Editing a minibinder against a DUF2993 domain-containing protein

The surface this binder covers is made of β-strands and neighbouring loops, with nonpolar side chains lying among arginines and acidic residues. It belongs to a DUF2993 domain-containing protein from unclassified Acidobacteriota, of which the sequence here may be a single domain.

Target: MSSNLATRPLLRWDGFTLRIDLDMVELVVNRELARRVPALRRLEIAGEGDELELRIEAAWQGIPARISARVRELRLHRRVFGCRLEGLRGPLGIPLPVSLAGAVARRLGRGMVRFDPEDHVVLADLRQFLPEGLEVRVKDVRCEGRWLRVELAGGSLAAVLAGVAGAAT

Starting binder, 71 residues: VSVLSDEDLRDHLRYFRAWRALKGLPKNSPEWLRIVAAYAAWWRSRFGGSSRRDFSDEEIERELTGDRFVA

Backbone model:
Amino acid sequence: MSSNLATRPLLRWDGFTLRIDLDMVELVVNRELARRVPALRRLEIAGEGDELELRIEAAWQGIPARISARVRELRLHRRVFGCRLEGLRGPLGIPLPVSLAGAVARRLGRGMVRFDPEDHVVLADLRQFLPEGLEVRVKDVRCEGRWLRVELAGGSLAAVLAGVAGAAT
Amino acid sequence: VSVLSDEDLRDHLRYFRAWRALKGLPKNSPEWLRIVAAYAAWWRSRFGGSSRRDFSDEEIERELTGDRFVA
């Protein structure tokens, strides 16, 4: 597209820090899980260093299953969220095959989530939720107690106006 | 519904691999520079002949590091 308005920044920033309350994220996510994904009964989120641990309680054919995974290397690149899964474990801490993450991503991701078993990377397509022309990158992520500290690098939001910038077909 | 194509997946995995390889390396160390150069070479091979946007080595490096406005 040759429209210069689509590439000119409306907003620009040098970088900033967000602190996210993981206890509140857990509360909000669990409220939504109860309504939207009944098989996933509970999600617990704990942070340590530059990692998050997810503990998931699911009901499979009436049988409770507890699954945990560590999530690290969180990134946002061109409106696609990425992270690496490690330590996938089932009940009693039994290691689970990484291919299970792929199956879950295909079933529950609705085409927006891809998993690469070779690199253990999950990619989530956020292009439906983040405005076109947004450039923002995560510089660093680390946990400080119950807080997830996210350092965002400098970025911009392009000046996209209705009827001015063309969309590729 | 927007779906990540296989091509999108490969492009983002390439980014993720390069970024991970740079993690913890001193900026401008020989290994850092080698990884940036390899990513830039891939970028030019993958996106060579892009329309009006010329990506400098500096712009490509900033894409990997997330430092958009660092002098």
């Amino acid at each position: 597209m040759s429209s210069n308005l689509a590439t000119r920044p409306l907003l620009r920033w040098d970088g900033f820090t967000l602190r996210i309350d993981l206890d509140m994220v857990e509360l909000v996510v669990n409220r939504e899980l109860a309504r939207r994904v009944p098989a996933l009964r509970r999600l617990e989120i704990a942070g340590e260093g530059d990692e998050l641990e997810l503990r998931i309680e699911a009901a499979w054919q009436g049988i409770p299953a507890r699954i945990s995974a560590r999530v690290r290397e969180l990134r946002l690149h061109r409106r696609v969220f990425g992270c690496r899964l490690e330590g996938l474990r089932g009940p009693l801490g039994i290691p689970l095959p990484v291919s299970l993450a792929g199956a879950v991503a295909r079933r529950l991701g609705r085409g927006m989530v891809r998993f690469d078993p070779e690199d253990h990377v999950v990619l989530a397509d956020l292009r439906q939720f983040l405005p076109e022309g947004l450039e923002v990158r995560v510089k660093d992520v680390r946990c400080e107690g119950r807080w997830l500290r996210v350092e965002l690098a400098g970025g911009s939001l392009a000046a996209v106006l209705a009827g001015v910038a063309g969309a590729a077909t | 519904v927007s779906v990540l194509s296989d091509e999108d997946l490969r492009d983002h995995l390439r980014y993720f691999r390069a970024w991970r390889a740079l993690k913890g390396l001193p900026k401008n160390s020989p290994e850092w520079l080698r990884i940036v150069a390899a990513y830039a070479a891939w970028w030019r091979s993958r996106f060579g002949g892009s329309s009006r946007r010329d990506f400098s080595d500096e712009e490509i490096e900033r894409e990997l590091t997330g430092d958009r406005f660092v002098a």

All structures and outcomes here are computed by a predictive model, and none is measured in an experiment. A script chooses the edits, and each design is compared with the reference, the best design so far.

The binder's opening loop and first helix run along the target's Arg114, Leu123, Val121, Arg75 and Glu73, while its third helix and tail lie near the target's Arg78, Arg137 and Gly154.

What does R20P+K23Y do, at the end of the first helix and in the loop beyond?

Prediction: The design ranks far worse. Binder Arg20 forms a salt bridge with the target's Glu73, and binder Lys23 sits near the like charge of target Arg72. After the edits the model cannot place the binder reliably, so there are no new contacts to read. Proline lacks a backbone NH and may disturb the helix.

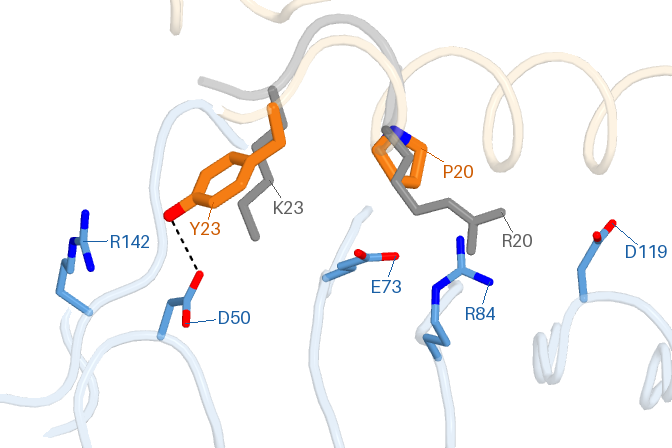
R20P+K23Y near target Glu73, Arg84 and Asp119, with old side chains gray, new ones orange and target residues blue. Each close-up shows one of several predicted models, with close polar atoms joined by dashes; some don't hold up in repeat predictions, and the text doesn't count them.

How does L4I+D8S fare, near the binder's N-terminus?

Prediction: It ranks worse. Binder Leu4 packs against target Val80, Arg114, Leu123 and Asp125, and isoleucine, branched closer to the backbone, keeps all but Val80. Serine gives up the salt bridge from binder Asp8 to target Arg127. Either loss could matter.

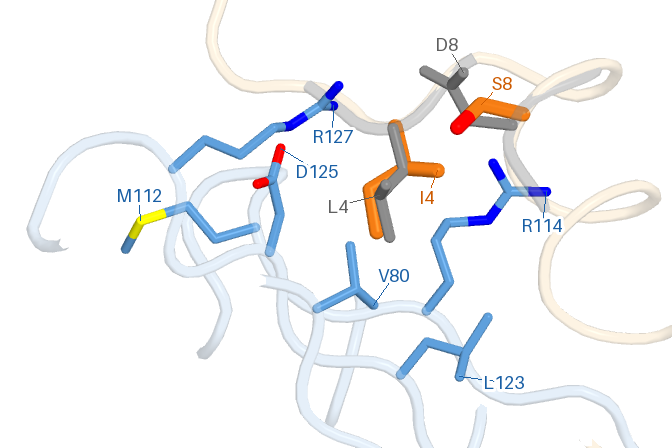
L4I+D8S with target Val80, Arg114, Leu123 and Arg127.

What about W19Y+R20L, on neighbouring positions of the first helix?

Prediction: The pair is predicted to destabilize the complex. Binder Trp19 lies against target Glu73 and Arg75; tyrosine stays on Arg75 and hydrogen-bonds to Glu73. Leucine at 20 touches Glu73 but cannot pair with its charge, and the new hydrogen bond seems not to compensate.

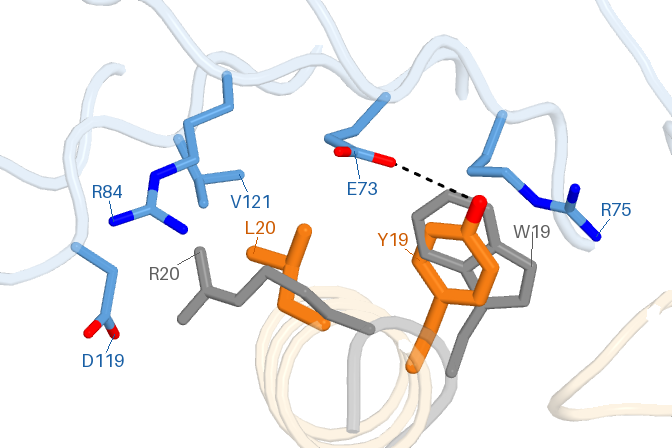
W19Y+R20L with target Glu73, Arg75 and Arg84.

And R17S+W19F, which puts smaller side chains on the same helix?

Prediction: This design ranks worse. Binder Arg17 forms a salt bridge with target Asp119, whereas serine makes no lasting contact. Phenylalanine at 19 keeps target Arg75 but loses Glu73. Both edits thus withdraw from the acidic part of the site, a plausible cost.

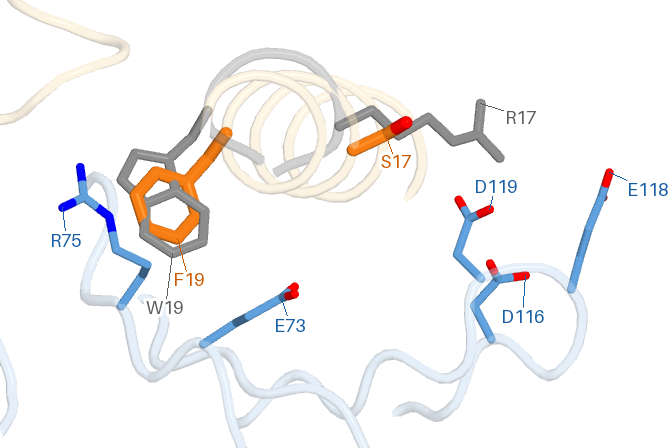
R17S+W19F with target Glu73, Arg75 and Asp119.

What happens with L9Q+Y15L, further back along that helix?

Prediction: The complex is predicted to be strongly destabilized. Glutamine keeps binder Leu9's packing on target Arg114 and Leu123 and adds a hydrogen bond to Arg114, but brings a polar amide beside a leucine. Leucine at 15 still touches target His77 but loses binder Tyr15's hydrogen bond to target Arg75. Binder His12 also loses its hydrogen bond to His77, so several causes are possible.

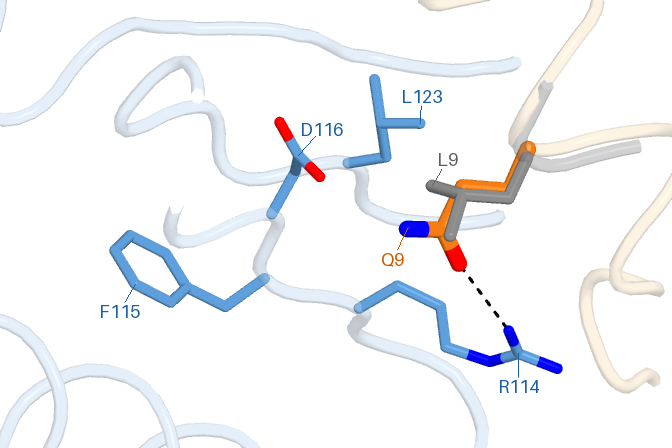
L9Q with target Arg114 and Leu123.

How does the first helix take D6E+F16W, two larger side chains?

Prediction: The ranking is essentially unchanged, and the reference stays. Glutamate preserves binder Asp6's salt bridge to target Arg114. Tryptophan covers the same target residues as binder Phe16: Glu73, Arg75, Gly82, Cys83 and Val121. Glycine's lack of a side chain may leave room for either ring.

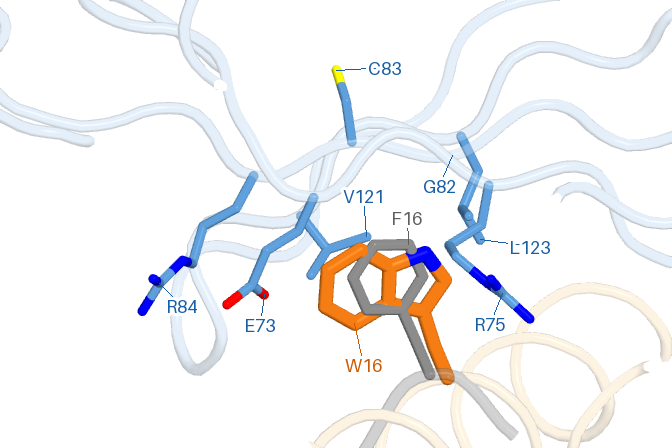
F16W with target Arg75, Gly82, Cys83 and Val121.

What comes of R62Y+E63D, in the third helix?

Prediction: The design ranks better and becomes the reference, so both edits carry forward. Binder Arg62 only grazes target Arg137, a like charge, while tyrosine packs against Arg137 and Gly154 and hydrogen-bonds to the Gly154 backbone. Aspartate retains binder Glu63's contacts with target His77 and its salt bridges to Arg78 and Arg137, adding backbone hydrogen bonds with His77 and Arg137. Both edits suggest a closer fit, and their shares cannot be separated.

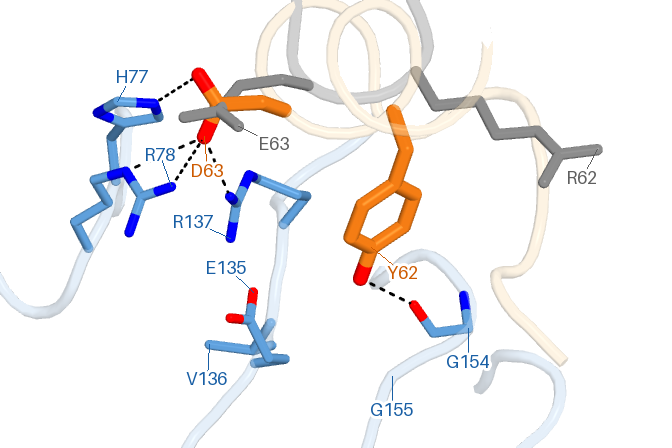
R62Y+E63D with target His77, Arg78, Arg137 and Gly154.

Where does Y15W+D67G land, with edits in the first helix and the tail?

Prediction: It ranks far below the reference. Like binder Tyr15, tryptophan lies on target Arg75 and His77, and it gains a hydrogen bond to His77. However, binder His12 loses its own bond to His77, and binder Phe16 loses target Glu73 and Cys83, suggesting that the larger ring displaces its neighbours. Glycine removes binder Asp67's faint contact with target Lys139 and may loosen the tail.

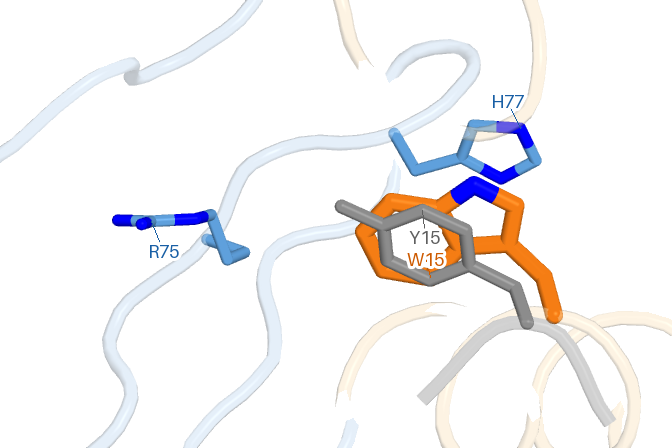
Y15W with target Arg75 and His77.

What follows from L4V+G66S, in loops at opposite ends of the binder?

Prediction: A large destabilization is predicted. Valine keeps binder Leu4's backbone hydrogen bonds to target Gly111 and Arg114 but no longer reaches Leu123. Serine hydrogen-bonds to target Arg137, which binder Gly66 only brushes. The binder shifts, and its Tyr62 loses the bond to target Gly154. A shorter anchor or the loss of glycine's backbone freedom could be responsible.

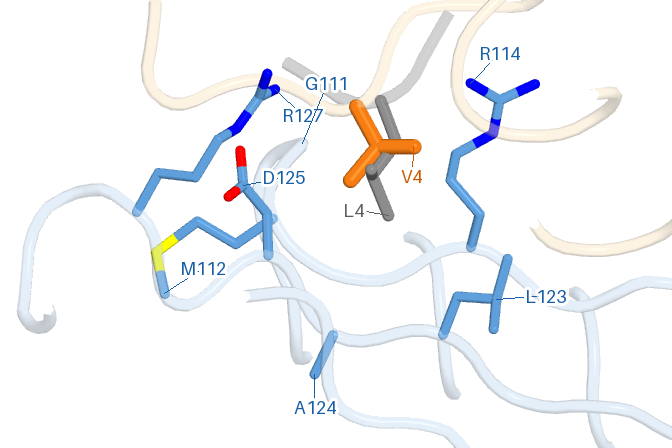
L4V with target Gly111, Arg114, Leu123 and Asp125.

What of S2P+Y62R, which alters the opening loop and restores the original arginine?

Prediction: The design ranks worse. Proline cannot keep binder Ser2's hydrogen bond to target Asp125. Arginine at 62 makes a backbone hydrogen bond with target Arg137 but gives up tyrosine's packing there and its hold on Gly154. Both ends of the interface lose something.

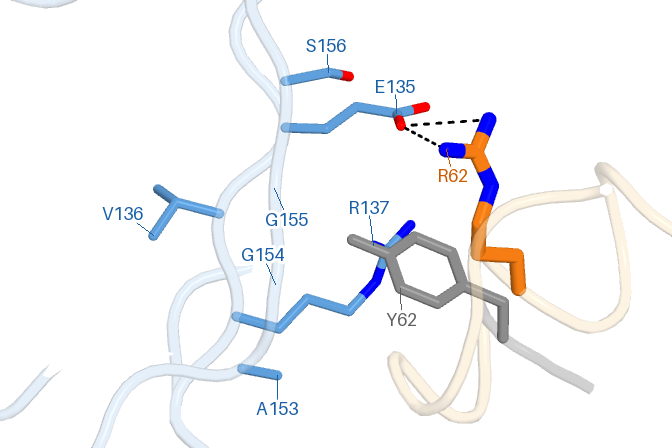
Y62R with target Arg137 and Gly154.

How does L9F+Y62R compare, pairing that arginine with a ring in the first helix?

Prediction: It also falls below the reference. Phenylalanine extends binder Leu9's packing from target Arg114 and Leu123 to Phe115 and Asp116, while binder His12 loses Leu123. Binder Arg62 hardly meets target Arg137. Losing the tyrosine is the change shared with the previous design, though the larger ring may also crowd the site.

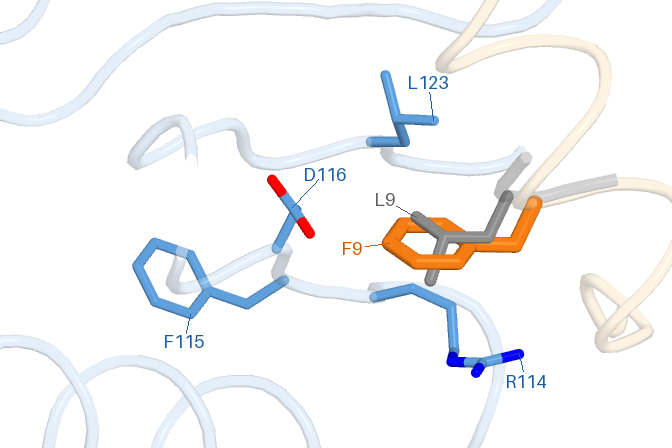
L9F with target Arg114, Phe115, Asp116 and Leu123.

What does R20P+A71G give, at the ends of the first helix and the chain?

Prediction: It is predicted to destabilize the complex greatly. Proline still touches target Glu73 but forfeits binder Arg20's salt bridge, and binder Ser2 and Val3 lose hydrogen bonds to target Asp125 and Arg127. Glycine removes only binder Ala71's glancing contact with target Arg12. Proline, present in two large setbacks, is the likelier cause.

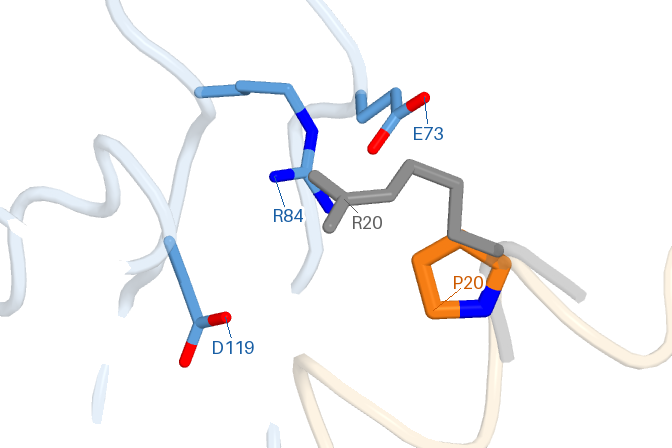
R20P with target Glu73, Arg84 and Asp119.

What is the effect of D8E+K23R, which preserves both charges?

Prediction: The design ranks worse. Glutamate keeps binder Asp8's salt bridge to target Arg127. Arginine keeps the bridge that binder Lys23 makes to target Glu73 in this reference and adds one to Asp50, while remaining near Arg72. These contacts do not explain the decline.

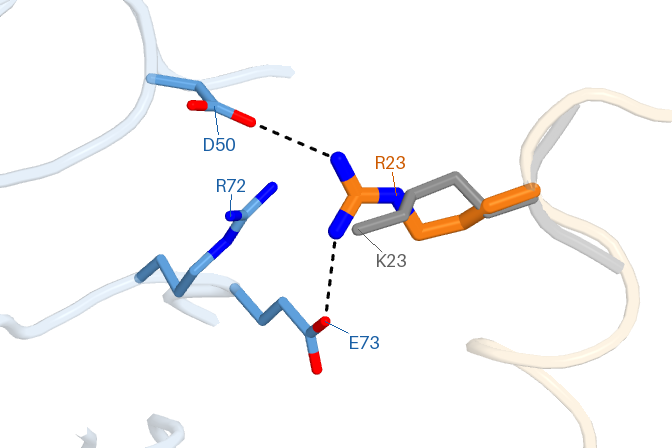
K23R with target Asp50, Arg72 and Glu73.

And D6N+Y62A, in the first and third helices?

Prediction: Together they are predicted to destabilize the complex. Neutral asparagine turns binder Asp6's salt bridge with target Arg114 into a hydrogen bond. Alanine loses binder Tyr62's contacts with target Arg137 and Gly154. Every replacement of this tyrosine ranks worse, though always alongside another edit.

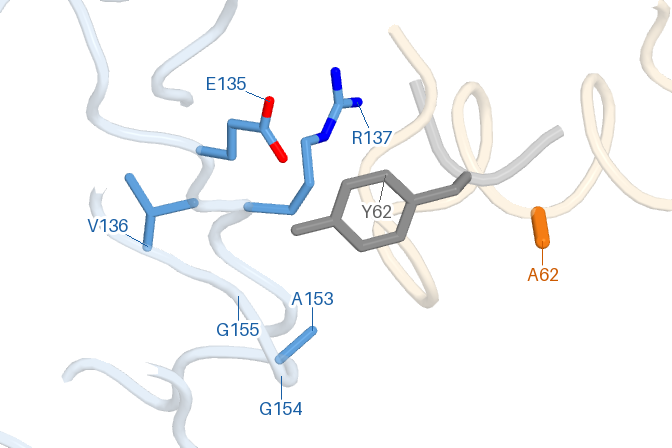
Y62A with target Arg137 and Gly154.

How does L4K+L9M fare, replacing two binder leucines beside target Leu123?

Prediction: It ranks far worse. Methionine keeps binder Leu9's packing on target Arg114 and Leu123, but lysine holds none of binder Leu4's contacts. The binder moves, and its Ser2 and Val3 lose contacts too. A positive charge probably suits this nonpolar spot beside target Arg114 poorly.

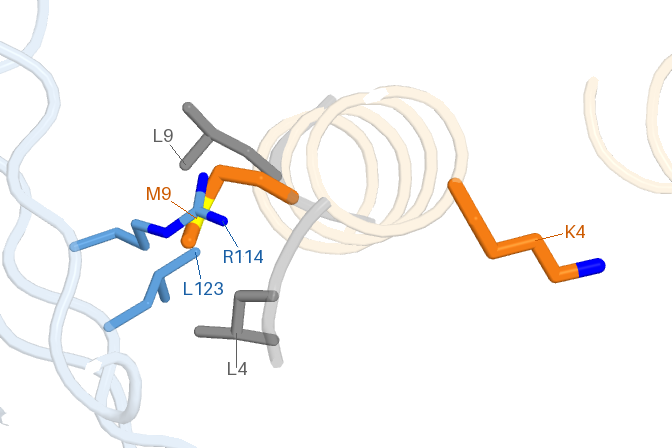
L4K+L9M with target Arg114 and Leu123, the old binder superimposed on the new pose.

What happens with L9V+R68S, in the first helix and the tail?

Prediction: These edits are predicted to stabilize the complex, and both pass into a new reference. Valine packs on target Arg114 and Leu123 just as binder Leu9 does, and neither arginine nor serine at 68 keeps a stable target contact. Binder Arg20 gains a hydrogen bond to the backbone of target Asp119. A more compact fit or less positive charge near a basic surface might help, but the contacts leave the cause open.

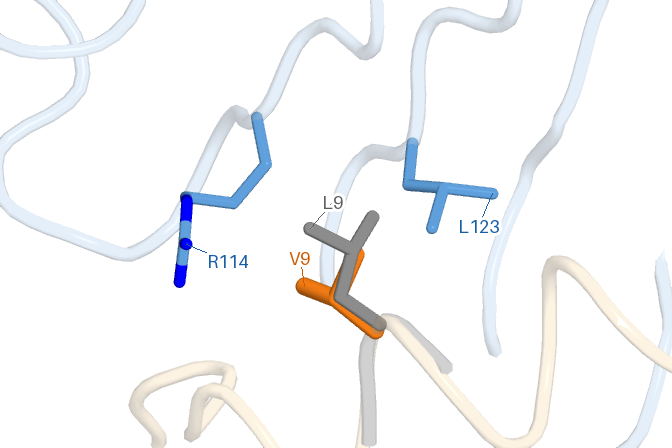
L9V with target Arg114 and Leu123.

What about Y15W+A71I, enlarging a first-helix residue and the C-terminal one?

Prediction: The design ranks far worse. Tryptophan again keeps binder Tyr15's packing and hydrogen-bonds to target His77, and isoleucine packs on target Arg12, which binder Ala71 only skims. Yet binder Phe16 loses target Gly82 and Cys83. Both designs with Trp15 pull Phe16 off Cys83, which suggests crowding.

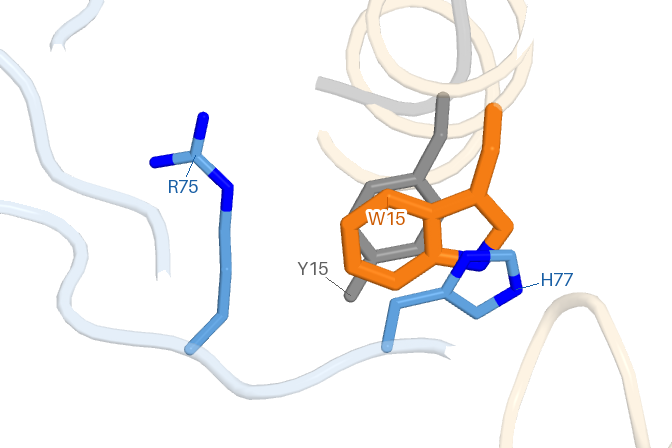
Y15W with target Arg75 and His77.

The best design overall carries L9V+R62Y+E63D+R68S. It ranks far better than the start, and the model is confident of its interface.

Final binder: VSVLSDEDVRDHLRYFRAWRALKGLPKNSPEWLRIVAAYAAWWRSRFGGSSRRDFSDEEIEYDLTGDSFVA

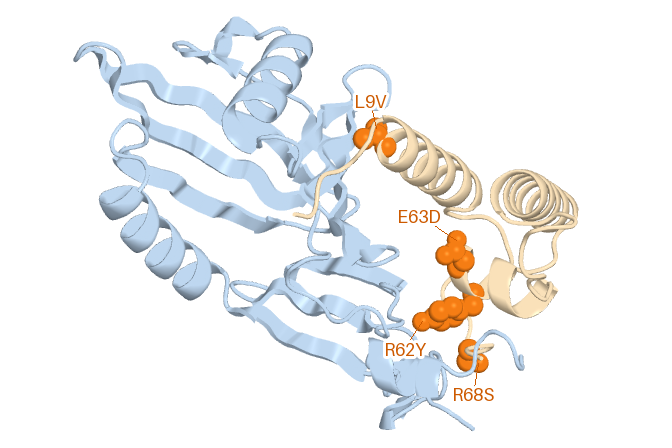
The final complex, with the target pale blue, the binder pale orange and side chains that differ from the start as orange spheres.

What, then, does this target want from a binder? Since the edits come in pairs, preferences at single positions remain inferences. Around target Leu123, the predictions favor leucine at binder position 4 and a compact nonpolar residue such as valine at 9. Along the first helix they favor keeping His12, Tyr15 and Trp19 against the target's His77, Arg75 and Glu73, with an aromatic ring at 16 over target Gly82 and Cys83.

They also favor matched charges: binder acids at 6 and 8 for target Arg114 and Arg127, and binder arginines at 17 and 20 for target Asp119 and Glu73. In the third helix, they favor binder Tyr62 against target Arg137 and Gly154, with binder Asp63 beside target His77, Arg78 and Arg137. They weigh against proline at binder position 20, tryptophan at 15, and isoleucine, valine or lysine at 4, and against trusting an added contact when its neighbours lose theirs.